The target is a peptidoglycan binding-like domain-containing protein from Hyphomicrobiales.

Target sequence: MPSSPDAALKVLPGNSDKFLEIAKQVQLGLYSWGYYTGEIDGIVGPATRLAISSMQADWSLNVTGTITPEVLDALKIVAE

Starting minibinder sequence: LKGLSKESQKDVRILLRAFLRLFKGMEETLADPPMSKKDRKKYKKRAEKAKKRAIKLLIKLIKRNKARDA

Every structure and every change in binding described here is a computed prediction, with nothing measured.

The first design makes two mutations in the starting binder, our initial baseline: M26K and R64S. M26, in helix 1, rests against the target's W33, and R64, in helix 2, forms a salt bridge with the target's E39. The pair is predicted to impair binding, and no reliable bound structure emerges. A charge beside tryptophan and the removal of a salt bridge are both plausible causes.

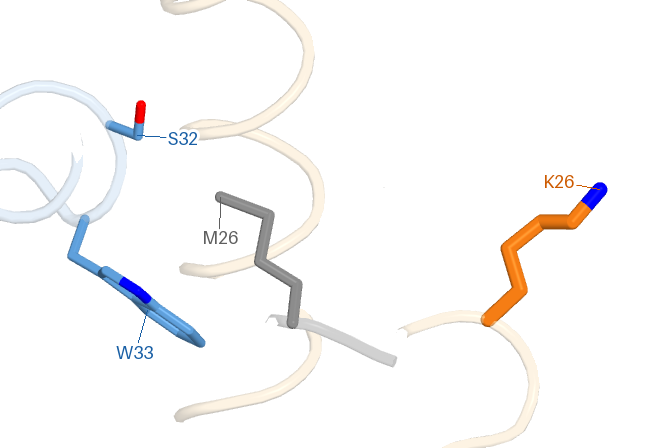
M26K laid onto the starting pose near target S32 and W33, with the old side chain in gray, the new one in orange and target residues in blue. Each close-up shows one of several predicted models, with close polar atoms joined by dashes; a bond that most other predictions lack is treated as absent in the text.

Next come I14N and R46F. In helix 1, I14 touches target E21; in helix 2, R46 lies against target W33 and Y35 and hydrogen-bonds to the W33 backbone. Together they are predicted to impair binding, leaving the binder's placement uncertain. Asparagine offers less nonpolar surface and phenylalanine cannot make that hydrogen bond, so either could be responsible.

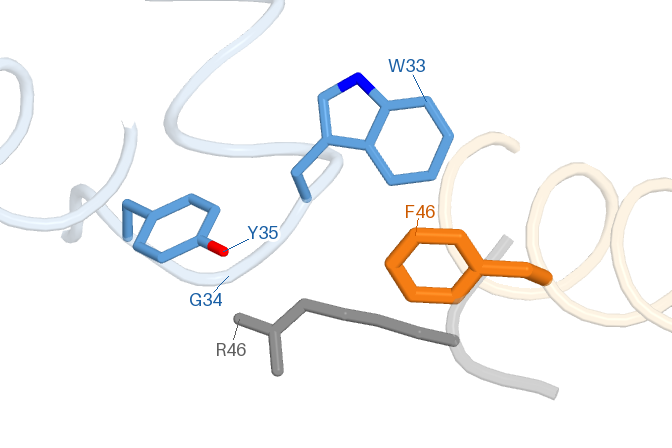
R46F beside target W33, G34 and Y35.

R46I changes only the arginine that meets target W33 and Y35. This mutation is predicted to impair binding, again without a dependable structure. A short, branched hydrocarbon probably cannot replace arginine's reach and polar tip. The starting design remains the baseline.

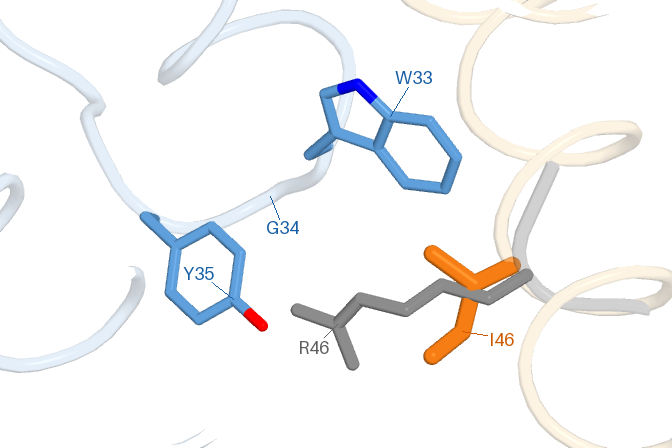
R46I beside target W33, G34 and Y35.

T29Y puts an aromatic ring in helix 1, where threonine only grazes target A74 and K76. Predicted binding is about unchanged, and the mutation is left behind. The tyrosine does reach target W33, W59 and K76 and hydrogen-bonds to the A74 backbone, while binder L22 picks up target G29. Extra contacts need not add up to a better design.

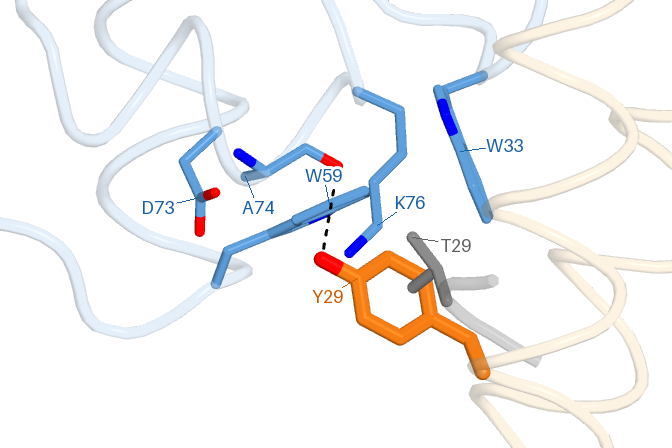
T29Y among target W33, W59, D73, A74 and K76.

Another design combines P34K, in the binder's loop, with L61I, in helix 2. Neither original residue touches the target consistently. The combination is predicted to improve binding and becomes the baseline. K34 makes no lasting contact, I61 brushes target I40, and binder R46 loses its hydrogen bond to target W33 and its packing against Y35. These contacts do not explain the gain, and neither mutation can be credited alone.

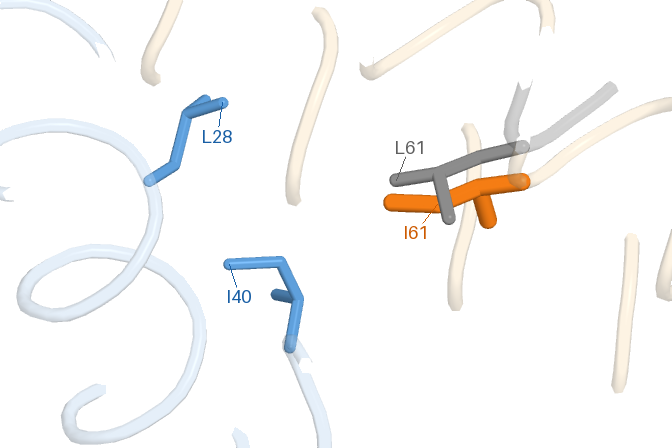
L61I near target L28 and I40.

A50I enlarges a helix 2 alanine that sits against target S32 and W33. It is predicted to impair binding severely, and the complex can no longer be modelled with confidence. The helix likely approaches the target too closely here to admit isoleucine.

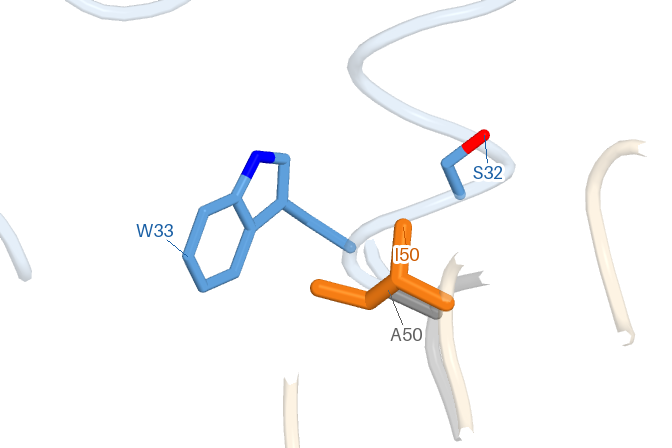
A50I against target S32 and W33.

K60R swaps one positive residue for another at a helix 2 position with no persistent target contact. The swap is predicted to improve binding, so it joins the baseline. R60 lightly touches target Y31. Arginine's broad, flat tip may engage tyrosine better than lysine's amine does, though the contact is thin evidence.

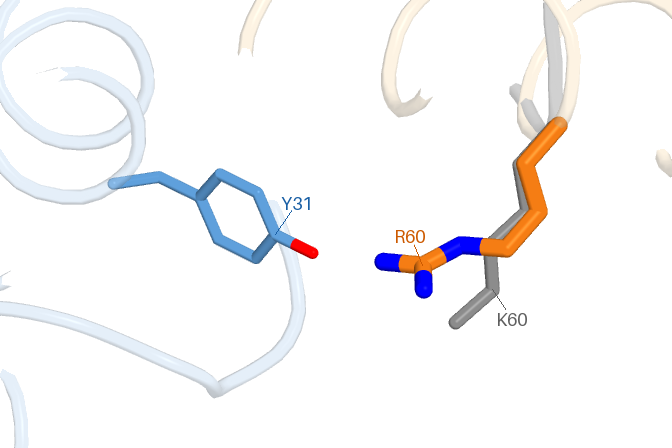
K60R next to target Y31.

Nearby in helix 2, L58M replaces a leucine that also lacks a regular partner on the target. Methionine is predicted to improve binding and is carried forward. M58 just reaches target L28, binder L15 gains contact with target Q25, and binder A50 loses target S32. Perhaps the flexible, unbranched chain lets the helices settle a little differently.

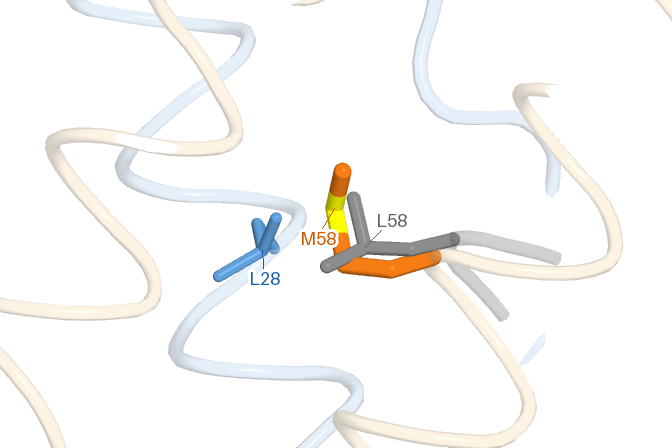
L58M next to target L28.

In helix 1, L22F alters a leucine that leans on target W33. It is predicted to impair binding sharply. The ring contacts target G29, S32 and W33, and binder A50 regains S32, but binder L15 comes away from target K24, Q25 and I40. The added bulk seems to lever another part of the helix off the surface.

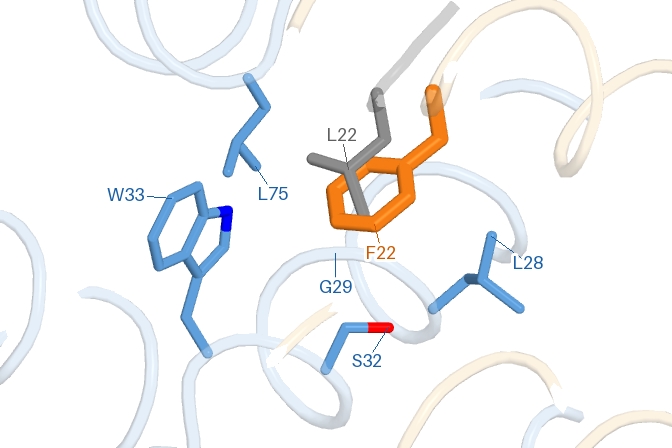
L22F among target L28, G29, S32, W33 and L75.

A54L extends a helix 2 alanine that skims target S32. This is predicted to impair binding greatly. The leucine meets target L28 and S32, binder A50 gains S32, and binder L22 shifts from target W33 to L28 and G29. Meanwhile, binder K10 loses its salt bridge to target E21, and binder L15 loses target I40. Making room for leucine apparently disturbs the fit of helix 1.

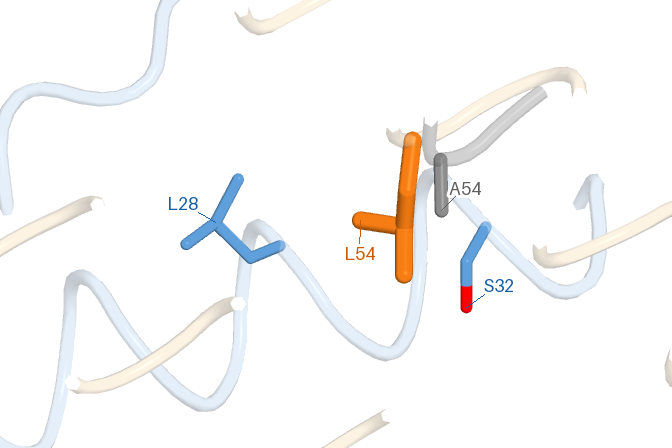
A54L facing target L28 and S32.

A47L and I61V arrive together in helix 2, where A47 makes glancing contact with target W33 and I61 now rests on target I40. The design is predicted to impair binding substantially, with no trustworthy structure to inspect. Leucine might crowd W33, or valine might fall short of I40; the effects cannot be separated.

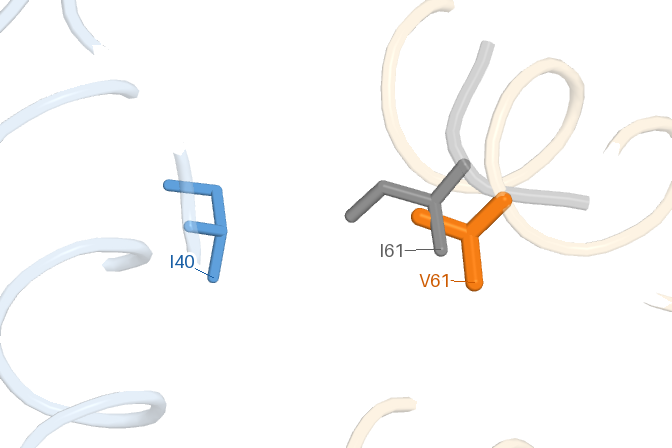
I61V next to target I40.

A54Y returns to the binder alanine at the edge of target S32. Tyrosine is predicted to impair binding heavily. It contacts target L28 and S32, and binder A50 gains S32, but binder I14 loses target Q25 and binder L15 loses target K24 and Q25. Both large replacements cost contacts on the other helix, suggesting that position 54 needs to stay small.

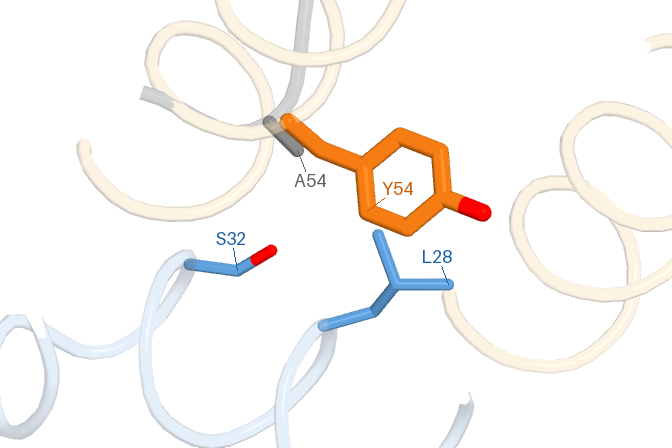
A54Y facing target L28 and S32.

L57V shortens a helix 2 leucine nestled among target L28, Y31 and I40. Predicted binding holds roughly steady, and the baseline keeps leucine. Valine gives up L28 but retains Y31 and I40, which may be enough coverage of this hydrophobic patch.

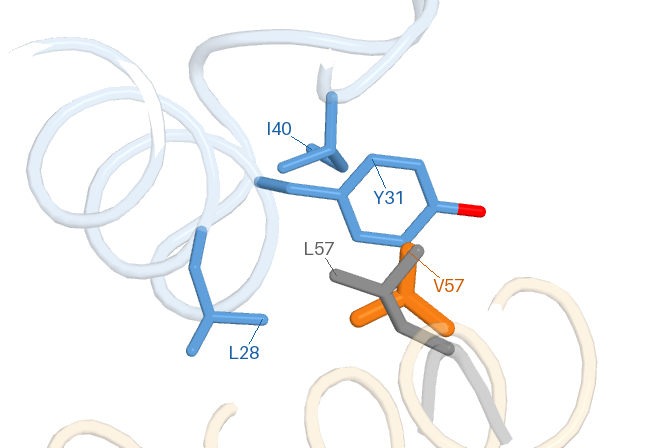
L57V among target L28, Y31 and I40.

L15I moves a side-chain branch at a helix 1 position that touches target K24, Q25, L28 and I40. The mutation is predicted to impair binding strongly. I15 keeps only L28. Although binder A50 gains target S32, binder K10 loses its salt bridge to target E21 and binder I14 loses target Q25. The two isomers are similarly hydrophobic, so shape is the likely issue: isoleucine branches closer to the backbone.

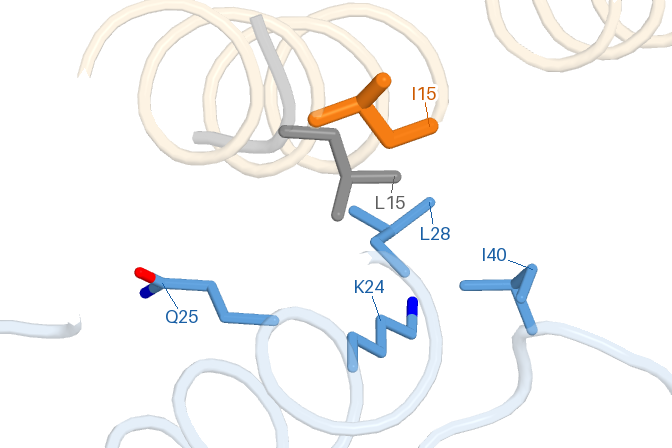
L15I among target K24, Q25, L28 and I40.

A50M and R53Q change successive turns of helix 2. A50 touches target W33, while R53 lies along target Y31, S32 and G34 and hydrogen-bonds to the Y31 backbone. The two are predicted to impair binding by a wide margin, and no clear binding arrangement results. Crowding at position 50 would agree with A50I, but losing arginine's reach could matter too.

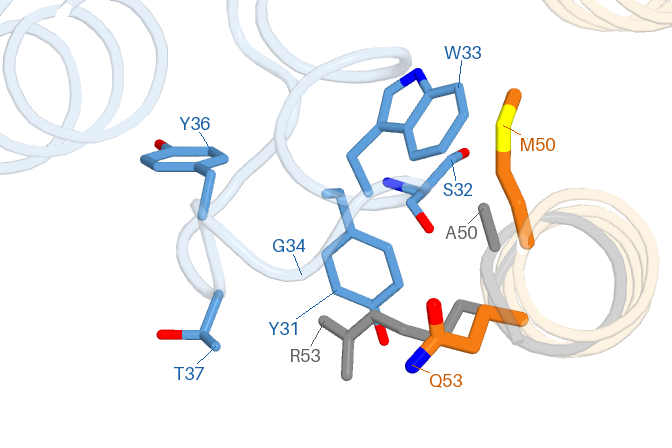
R53Q and A50M near target Y31, S32, W33, G34, Y36 and T37.

L57D introduces a negative charge where the binder's leucine meets target L28, Y31 and I40. Aspartate is predicted to impair binding drastically, and its contacts cannot be assigned reliably. Since the smaller valine is tolerated, the probable cost is stripping water from a charge against a largely nonpolar surface.

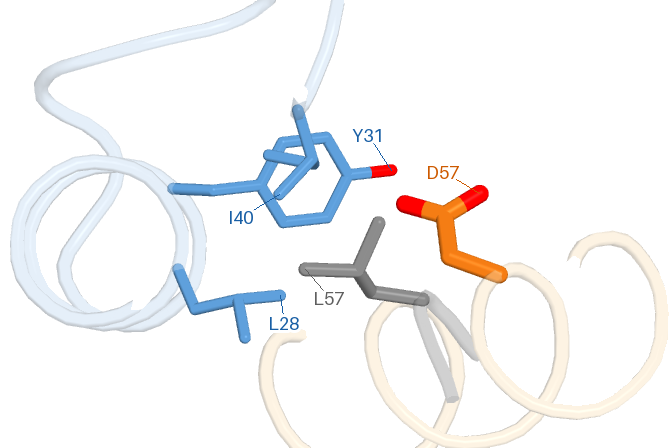
L57D among target L28, Y31 and I40.

R46K revisits the helix 2 arginine, which in the current baseline hydrogen-bonds to target Y35. It is predicted to leave binding much the same, so arginine stays. Lysine lacks that bond and only brushes target W33. Set against R46I on the earlier baseline, this hints that a long, positive side chain matters more than one particular hydrogen bond.

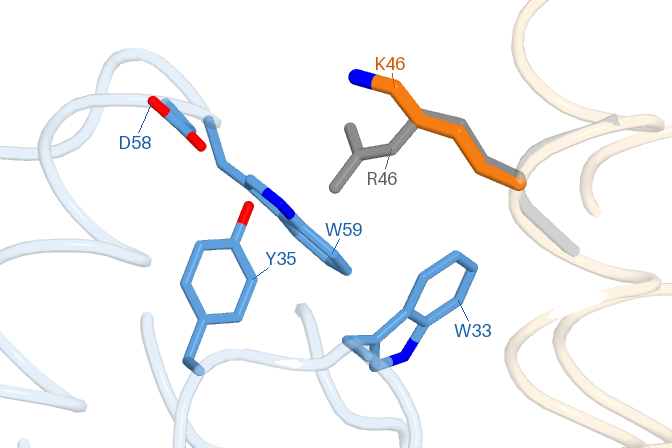
R46K near target W33, Y35, D58 and W59.

F19M trades a ring for a flexible chain in helix 1, where phenylalanine makes faint contact with target L28. The change is predicted to improve binding and enters the baseline. M19 touches L28 just as lightly, but binder L22 gains target L75 and binder A50 regains target S32. The benefit may be indirect, with a slimmer side chain letting its neighbours fit better.

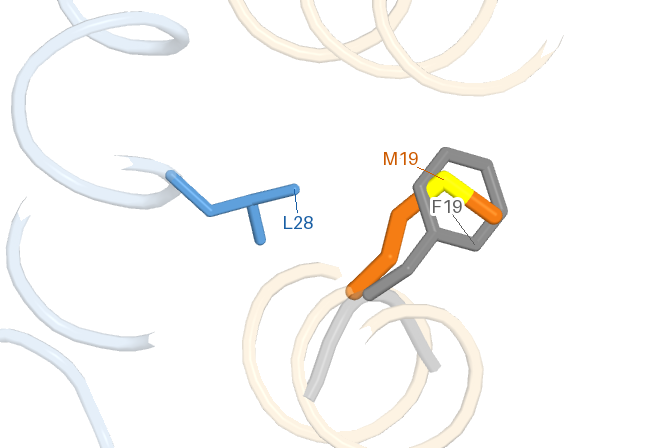
F19M next to target L28.

On this baseline, L22F replaces a binder leucine that now rests against target L75. As before, it is predicted to impair binding severely. The ring contacts target S32 and W33 instead of L75. The same outcome in two backgrounds suggests that phenylalanine is too bulky or rigid for this spot, and leucine stays.

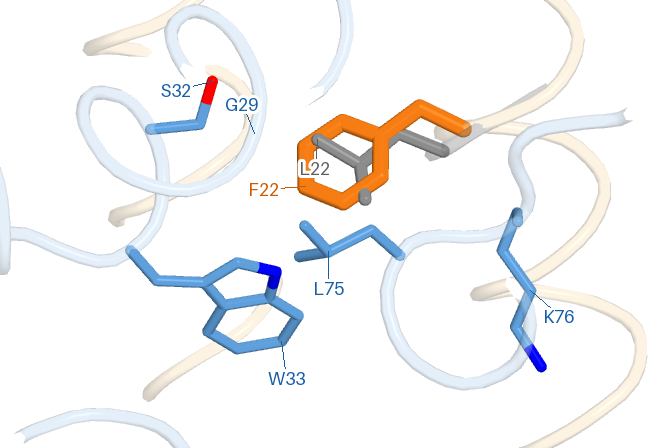
L22F among target G29, S32, W33, L75 and K76.

The best design overall carries F19M, P34K, L58M, K60R and L61I, which together are predicted to improve binding greatly over the start. Its interface is modelled with confidence.

Final sequence: LKGLSKESQKDVRILLRAMLRLFKGMEETLADPKMSKKDRKKYKKRAEKAKKRAIKLMIRIIKRNKARDA

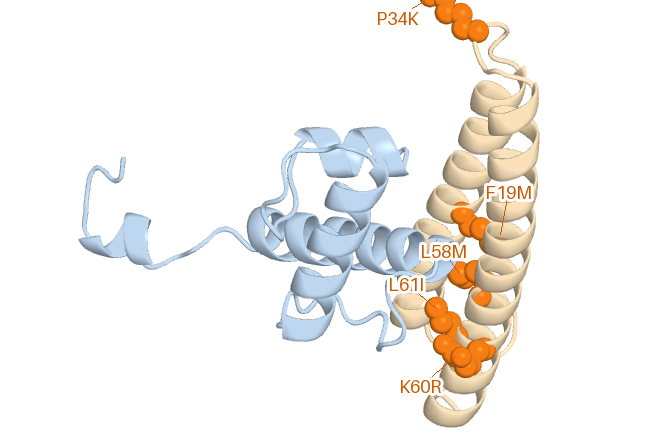
The final complex, with the target in pale blue, the binder in pale orange and side chains that differ from the start as orange spheres.

For this target, the predictions favor a binder that covers the patch formed by target L28, Y31 and I40 with well-fitted nonpolar side chains. Binder L15, L57, M58 and I61 do that job, while binder I14 and A18 lie against target Q25. Position 15 prefers leucine even to isoleucine, and position 57 accepts valine but not aspartate. Nearby, methionine is favored over phenylalanine at binder position 19, as is leucine at position 22, which meets target L75.

Target W33 is the other focus, surrounded by binder M26, Y43, R46 and A50. Position 46 appears to suit a long, positive side chain, and position 50 a small one. Polar contacts complete the modelled interface: binder K10, D11 and R64 form salt bridges with target E21, K24 and E39, respectively, and binder R53 and R60 hydrogen-bond to target Y31.

The predictions argue against negative charge on the hydrophobic patch and against extra bulk at binder positions 22, 50 and 54, where a larger residue can gain contacts of its own while the rest of the interface loses its fit.